# Mutating a minibinder against ribosomal protein bL9

The target, large ribosomal subunit protein bL9 from unclassified Candidatus Peregrinibacteria: MIEVVLKKDIKPLGFKGDIVKVRPGYFRNFLSANGWAVMADKHNKELVETQKKRAVVRREQIAVNAKAIADQLKNAAIRFKEKATDKGHLYGSIDERAIVEALKEQIKIDIDRSNVELSEHIKTTGEFEISLKLNEEISAPVKIIVENA

The starting 68-residue binder: MSYYERLVLRLRQMVERVKSLPPGSPERRRLRREAQVLATQLMKVFIDNPKYADLKIEVLKFAEQLFP

Backbone model:
Amino acid sequence: MIEVVLKKDIKPLGFKGDIVKVRPGYFRNFLSANGWAVMADKHNKELVETQKKRAVVRREQIAVNAKAIADQLKNAAIRFKEKATDKGHLYGSIDERAIVEALKEQIKIDIDRSNVELSEHIKTTGEFEISLKLNEEISAPVKIIVENA
Amino acid sequence: MSYYERLVLRLRQMVERVKSLPPGSPERRRLRREAQVLATQLMKVFIDNPKYADLKIEVLKFAEQLFP
Repeated sequence: MIEVVLKKDIKPLGFKGDIVKVRPGYFRNFLSANGWAVMADKHNKELVETQKKRAVVRREQIAVNAKAIADQLKNAAIRFKEKATDKGHLYGSIDERAIVEALKEQIKIDIDRSNVELSEHIKTTGEFEISLKLNEEISAPVKIIVENA
Repeated sequence: MSYYERLVLRLRQMVERVKSLPPGSPERRRLRREAQVLATQLMKVFIDNPKYADLKIEVLKFAEQLFP
């Protein structure tokens, strides 16, 4: 096993910036060959620490602004038009990243994936309600509308 | 079944066949290499696309078996 830094979010292996242990052949011939991970040397560990510090600052800013963000989210809904089967099953799914991007594009709210409380990825058309935990005291509901494209 | 779901099913079948072949056989090595190529191609499509998050998890599981 060798330690590597992920350059992409790869569940269940880990998230971008995580240090994980993998077999050398898996790293060399799959992850590294495609640019999805790098060796966890001193330089790459320092870059990960810098990125983590930036993420902490962003999280603190969201937490300070949580009341204003929650007020902006009153009665908010985001829409997805996705290809689905006759039974309404999506060919893919909608995860936390897609929700963050939709909030930014449709409502102009910039939050982090860790603020999204999603127990299961959304795999069907319909209407869903999720929660954004913006700080320890403030959560905001968001309506999600998934339509067949 | 969608195009990508069909390809992931094919990858699953290839991985199962690789496991059933004798260790060290030329056919096993060739099939493993073909499965590695397919897994890599699928992962390149899925890696940054949240639409395919479930298929990405499936392909990653198979890639771990193909790249020792």

The target site combines an aromatic patch (Y26, F30, W36) with a loop running from K8 to L13. The binder meets it mainly through helices 2 and 3. All structures and binding outcomes here are predicted by computer; none is measured.

Every mutation is in the binder. Each mutant is compared with the parent sequence, the best design so far, and only an improvement is carried forward.

## K44→E

Binder K44, in helix 2, rests against target W36. Does K44→E improve binding?

Prediction: No, it is a large regression. No reliable complex emerges. Glutamate's shorter, negative side chain probably suits the tryptophan ring less than lysine does.

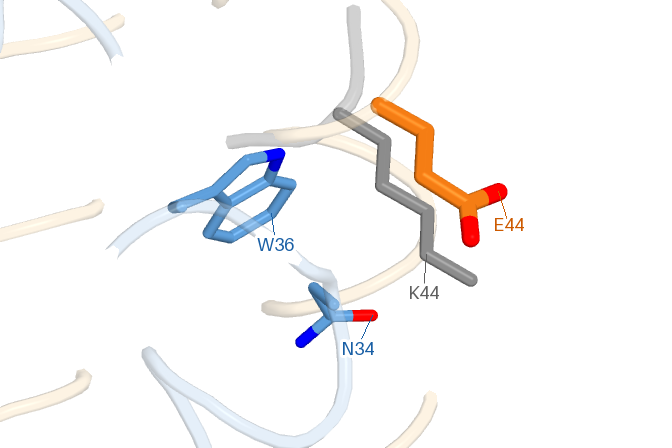
K44→E near target N34 and W36, with the old side chain gray, the new one orange and target residues blue. In every panel, a dashed line is a polar contact in that particular model; the text goes by what most predictions agree on, which may be fewer bonds.

## K56→M

Binder K56, in helix 3, hydrogen-bonds to the backbone of target D9. Does K56→M leave binding intact?

Prediction: Yes, and improves it, so M56 joins the parent sequence. Methionine lies against target I10 and K11. This nonpolar contact apparently outweighs losing the hydrogen bond and binder D48's packing against target K8.

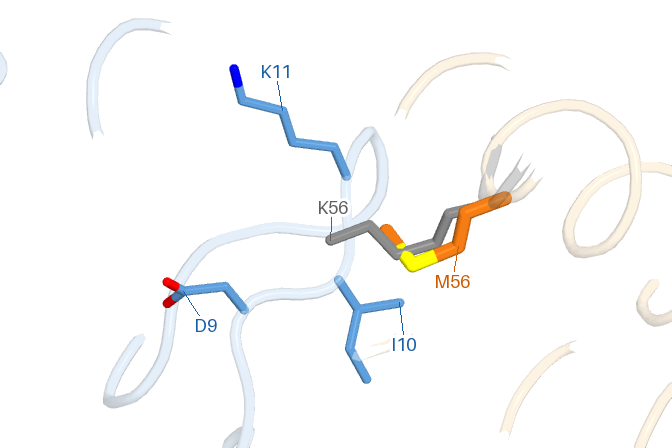
K56→M beside target D9, I10 and K11.

## L31→V, T40→S and K61→Y

Binder T40, in helix 2, grazes target F30, N34 and W36; L31 (helix 2) and K61 (helix 3) make no lasting contact. In which direction do these mutations push binding?

Prediction: Downward. S40 keeps the light contacts, V31 and Y61 stay unengaged, and binder L60 reaches target F30. The contacts do not explain the decline.

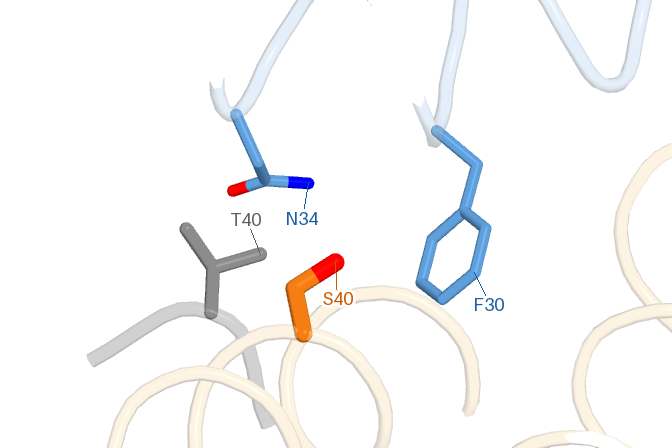
T40→S near target F30 and N34.

## M43→S and I57→W

Binder M43 (helix 2) sits against target F30 and W36, and I57 (helix 3) against target K11 and P12. Does replacing both compromise recognition?

Prediction: Yes, recognition is compromised. S43 keeps its partners, while W57 retains only P12. Contacts form elsewhere, but binder K44 loses target W36, and binder I47 and M56 lose target I10. Shrinking one side chain while enlarging another may unsettle the fit.

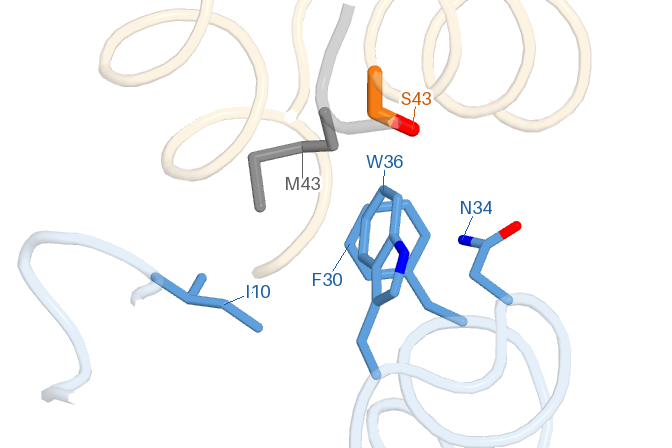
M43→S among target I10, F30, N34 and W36.

## A39→G, K51→E and E64→Q

Binder loop residue K51 shares a backbone hydrogen bond with target G92. Binder E64 (helix 3) brushes target R23 and Y26, while A39 (helix 2) has no steady partner. Is this mutant an improvement?

Prediction: No, a large regression. E51 loses the bond and only skims target K123, though Q64 settles against target Y26 and G39 grazes target F30. A displaced binder loop may contribute, but this mutant isolates no cause.

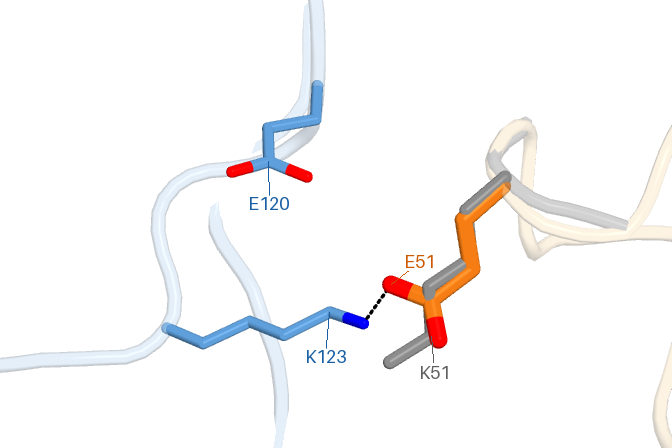
K51→E near target E120 and K123, with the old binder laid onto the new pose.

## M43→L and I57→P

Binder M43 contacts target F30 and W36, and I57 contacts target K11 and P12. Does this pair of mutations leave binding intact?

Prediction: No, it impairs binding. Both replacements keep those partners, but binder M56 loses target K11 amid other shifts. Proline may distort helix 3, or branched leucine may fit less comfortably than methionine.

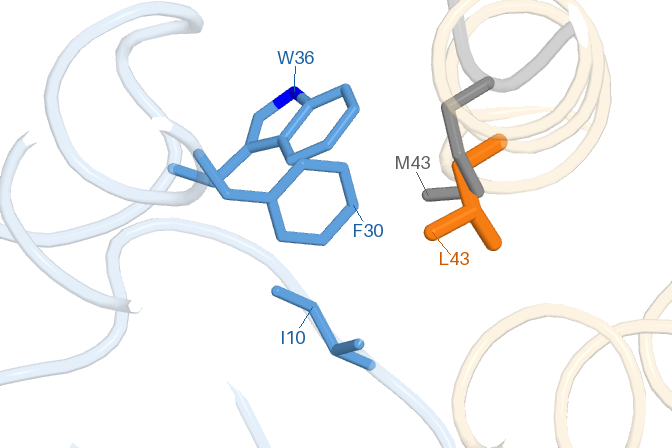
M43→L beside target I10, F30 and W36.

## K44→V and I47→L

In helix 2, binder K44 and I47 both touch target W36, and I47 also meets target K8 and I10. Which way do these mutations push binding?

Prediction: Sharply downward. No convincing bound arrangement remains. Valine may be too short to cover W36, and leucine's different branching may disturb the neighboring fit.

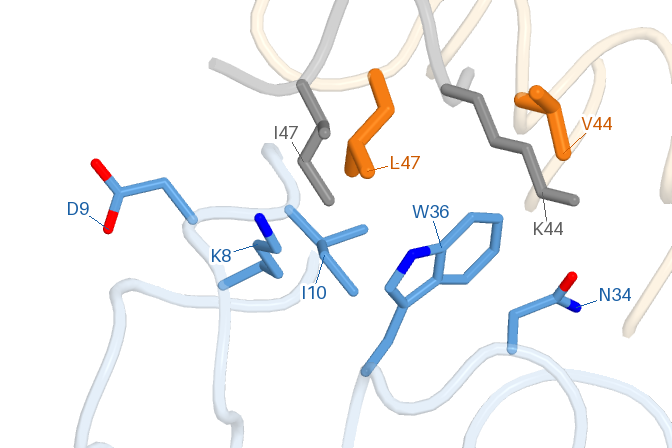
K44→V and I47→L near target K8, I10 and W36.

## A53→L, A63→D and F67→M

In helix 3, binder A53 grazes target S93 and A63 meets target F30. Binder F67, just beyond, contacts target Y26, N29 and F30. Do these mutations compromise recognition?

Prediction: Yes, severely. The binder cannot be placed reliably. Putting a charge against F30 and removing an aromatic ring are both plausible causes.

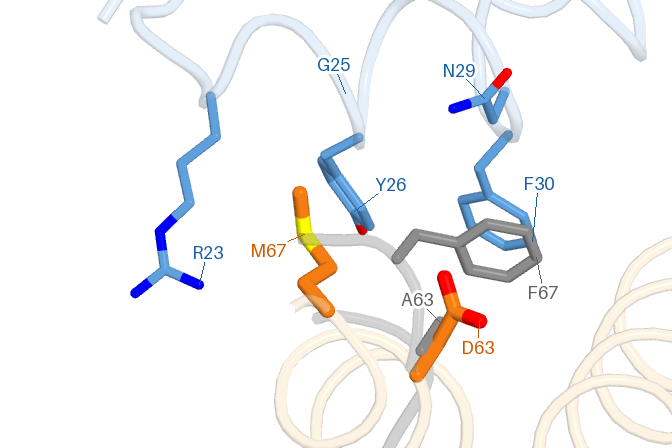
F67→M and A63→D near target Y26, N29 and F30, with the mutant laid onto the parent's pose.

## I57→L and A63→L

Binder I57 leans on target K11 and P12, and A63 on target F30. Does the double leucine mutant improve binding?

Prediction: No, it is far worse, with no dependable complex. Position 63 may lack room for either leucine or aspartate, although neither is tested alone.

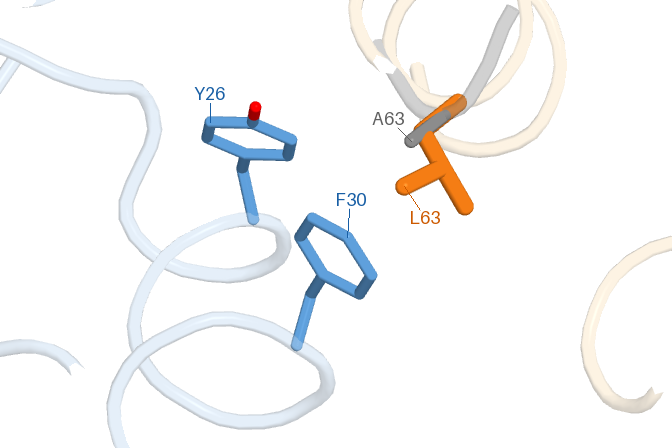
A63→L beside target Y26 and F30, with the mutant laid onto the parent's pose.

## T40→S and L60→T

Binder T40 lightly touches target F30, N34 and W36, while L60, in helix 3, contacts target I10. Do these mutations leave binding intact?

Prediction: Yes, and they improve it; both enter the parent sequence. T60 hydrogen-bonds to the backbone of target K11 and nestles against K11, P12 and L13. Binder A53 also reaches K11. Since position 40's contacts are unchanged, threonine's fit to the loop is the likelier explanation, though it is not isolated.

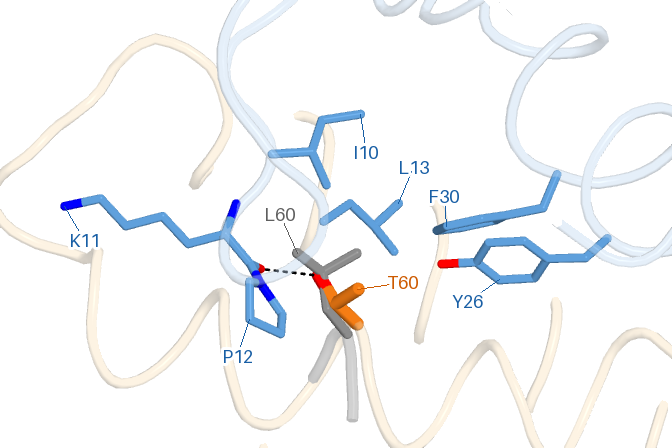
L60→T beside target I10, K11, P12 and L13.

## E64→Q

Binder E64 now contacts target Y26 and makes a backbone hydrogen bond to target R23. In which direction does E64→Q push binding?

Prediction: Nowhere; it stays about level. Q64 keeps Y26 but loses the bond, suggesting that neither that bond nor the negative charge is essential.

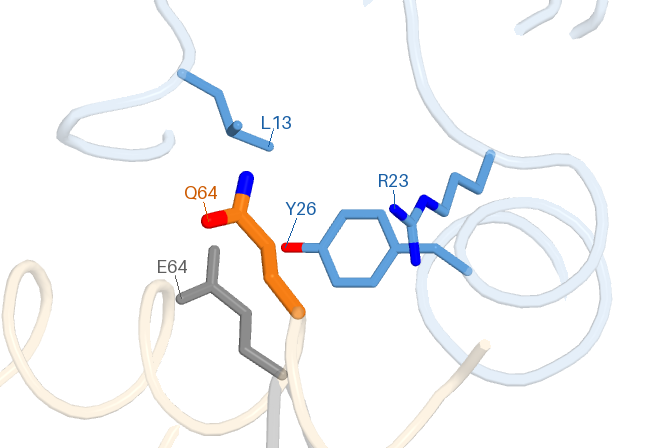
E64→Q near target L13, R23 and Y26.

## A39→G

Binder A39 now brushes target F30. Does A39→G compromise recognition?

Prediction: No, recognition is essentially unaffected. G39 still brushes F30. Binder Q36 and S40 gain hydrogen bonds to target N29 and N34, perhaps offsetting packing lost at target I10 and K11.

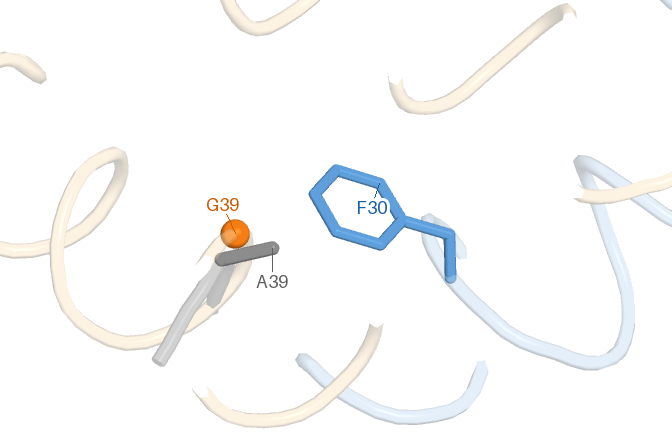
A39→G beside target F30.

## M43→Y, A53→Q and F67→Q

Binder M43 and F67 cover the target's aromatic patch, and A53 touches target K11. Does this mutant represent an improvement?

Prediction: No, a steep regression. No credible binding arrangement appears. Tyrosine may crowd the patch, while glutamine at 67 gives up a broad nonpolar surface.

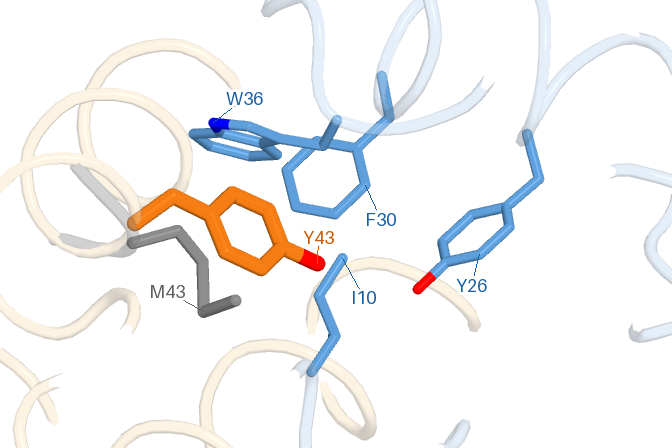
M43→Y among target I10, Y26, F30 and W36, with the mutant laid onto the parent's pose.

## R28→E

Binder R28, in helix 2, has no persistent target contact. Does R28→E leave binding intact?

Prediction: Yes, essentially untouched. E28 is also unengaged, which probably explains why reversing the charge matters little.

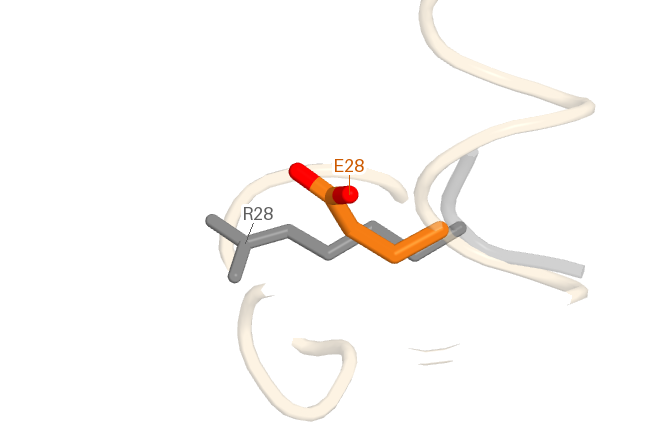
R28→E, with no target residue close enough to draw.

## Q36→G and K61→Y

Binder Q36, in helix 2, has no steady partner, and K61 skims target P12. Which way do these mutations push binding?

Prediction: Neither way, to any clear degree. G36 grazes target F30 and Y61 makes no lasting contact. Gains at target F30 and N34 may balance losses at target I10 and R23.

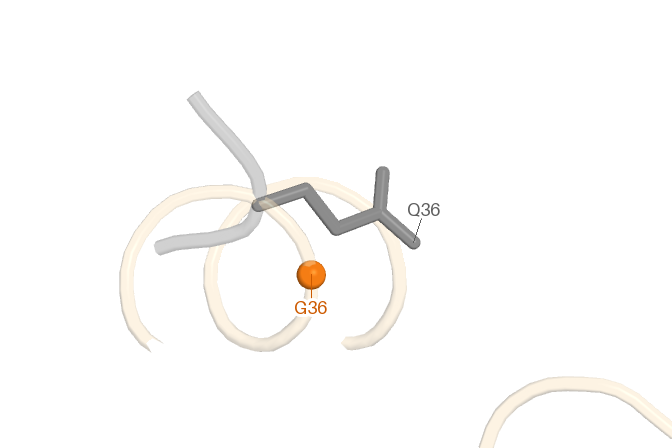
Q36→G, with no target residue close enough to draw.

## K51→E, A53→V and P68→A

Binder K51 contacts target E82 and bonds to target G92's backbone. Binder A53 meets target K11, and terminal P68 brushes target R23, G25 and Y26. Do these mutations compromise recognition?

Prediction: No, it is about the same. E51 rests against G92, V53 keeps K11, and A68 brushes R23 and G25. Glutamate at 51 thus seems tolerable in this setting.

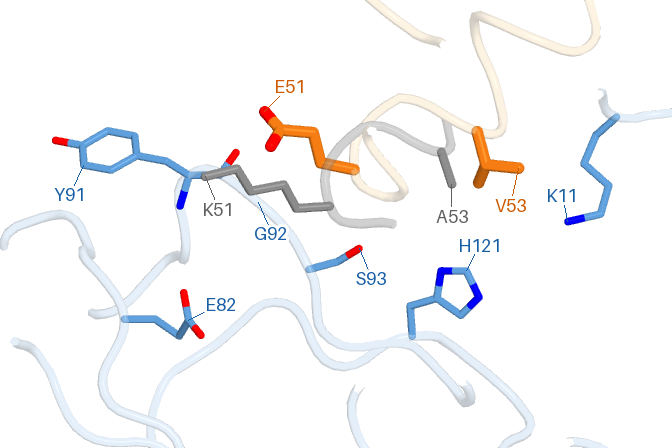
K51→E and A53→V near target K11, E82, G92 and S93.

## L7→E, A39→G and E64→Q

Binder L7, in helix 1, has no steady target contact. Binder A39 grazes target F30, and E64 engages target R23 and Y26. Does this combination improve binding?

Prediction: Yes, an improvement, and all three mutations are kept. E7 stays unengaged, G39 grazes F30 and Q64 retains Y26. Binder Q36 and S40 gain hydrogen bonds to target N29 and N34, and binder A63 reaches Y26. Binder D48's salt bridge to target K8 disappears, as does some loop packing. A39→G and E64→Q are each neutral alone, so L7→E or the combination presumably matters; the contacts do not settle which.

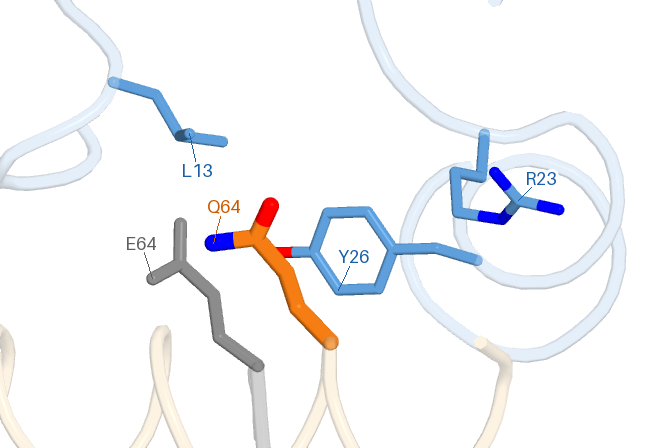
E64→Q beside target L13, R23 and Y26.

## K44→R and I57→M

Binder K44 lies against target W36, and I57 against target K11 and P12. Do these mutations leave binding intact?

Prediction: Yes, essentially unchanged. Both replacements keep their partners, and R44 adds a hydrogen bond to target N34. Conserving a long cationic side chain and a nonpolar one probably preserves the fit.

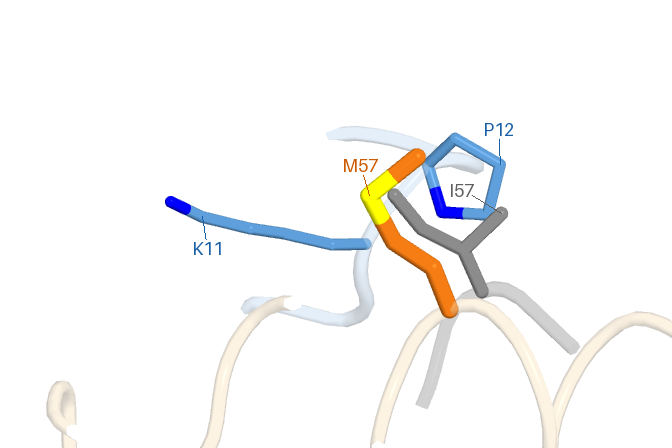
I57→M beside target K11 and P12.

## What this target wants from a binder

The best design overall: MSYYEREVLRLRQMVERVKSLPPGSPERRRLRREAQVLGSQLMKVFIDNPKYADLMIEVTKFAQQLFP

It carries L7→E, A39→G, T40→S, K56→M, L60→T and E64→Q. It is predicted to bind far better than the starting design, with a confidently modelled interface.

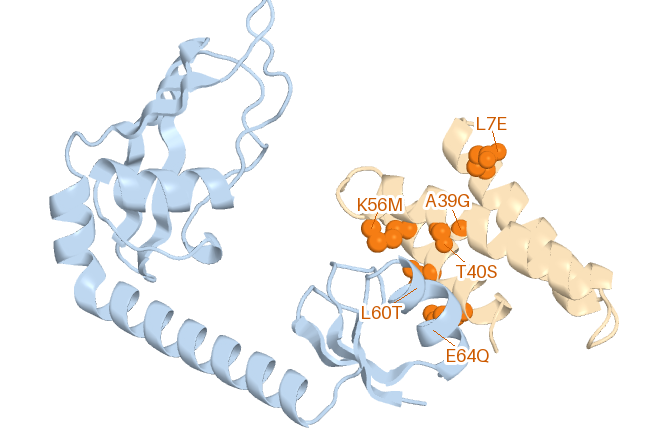
The final complex, with the target pale blue, the binder pale orange and side chains that differ from the start as orange spheres.

At the target's aromatic patch, the predictions favor flexible, nonpolar M43, branched I47, small A63 and aromatic F67 on the binder. They also favor lysine or arginine at binder position 44, against target W36. Binder position 64 accepts glutamate or glutamine beside target Y26.

Along the target's I10–L13 loop, they favor nonpolar side chains at binder positions 56 and 57, with threonine at 60 supplying both packing and a hydrogen bond. Binder Q36 and S40 add polar contacts to target N29 and N34, though extra hydrogen bonds do not guarantee a predicted gain.

The clearest thing to avoid is glutamate at binder position 44. Combined mutants also argue, less directly, against valine at 44, replacing M43 or F67, enlarging A63, and proline or tryptophan at 57.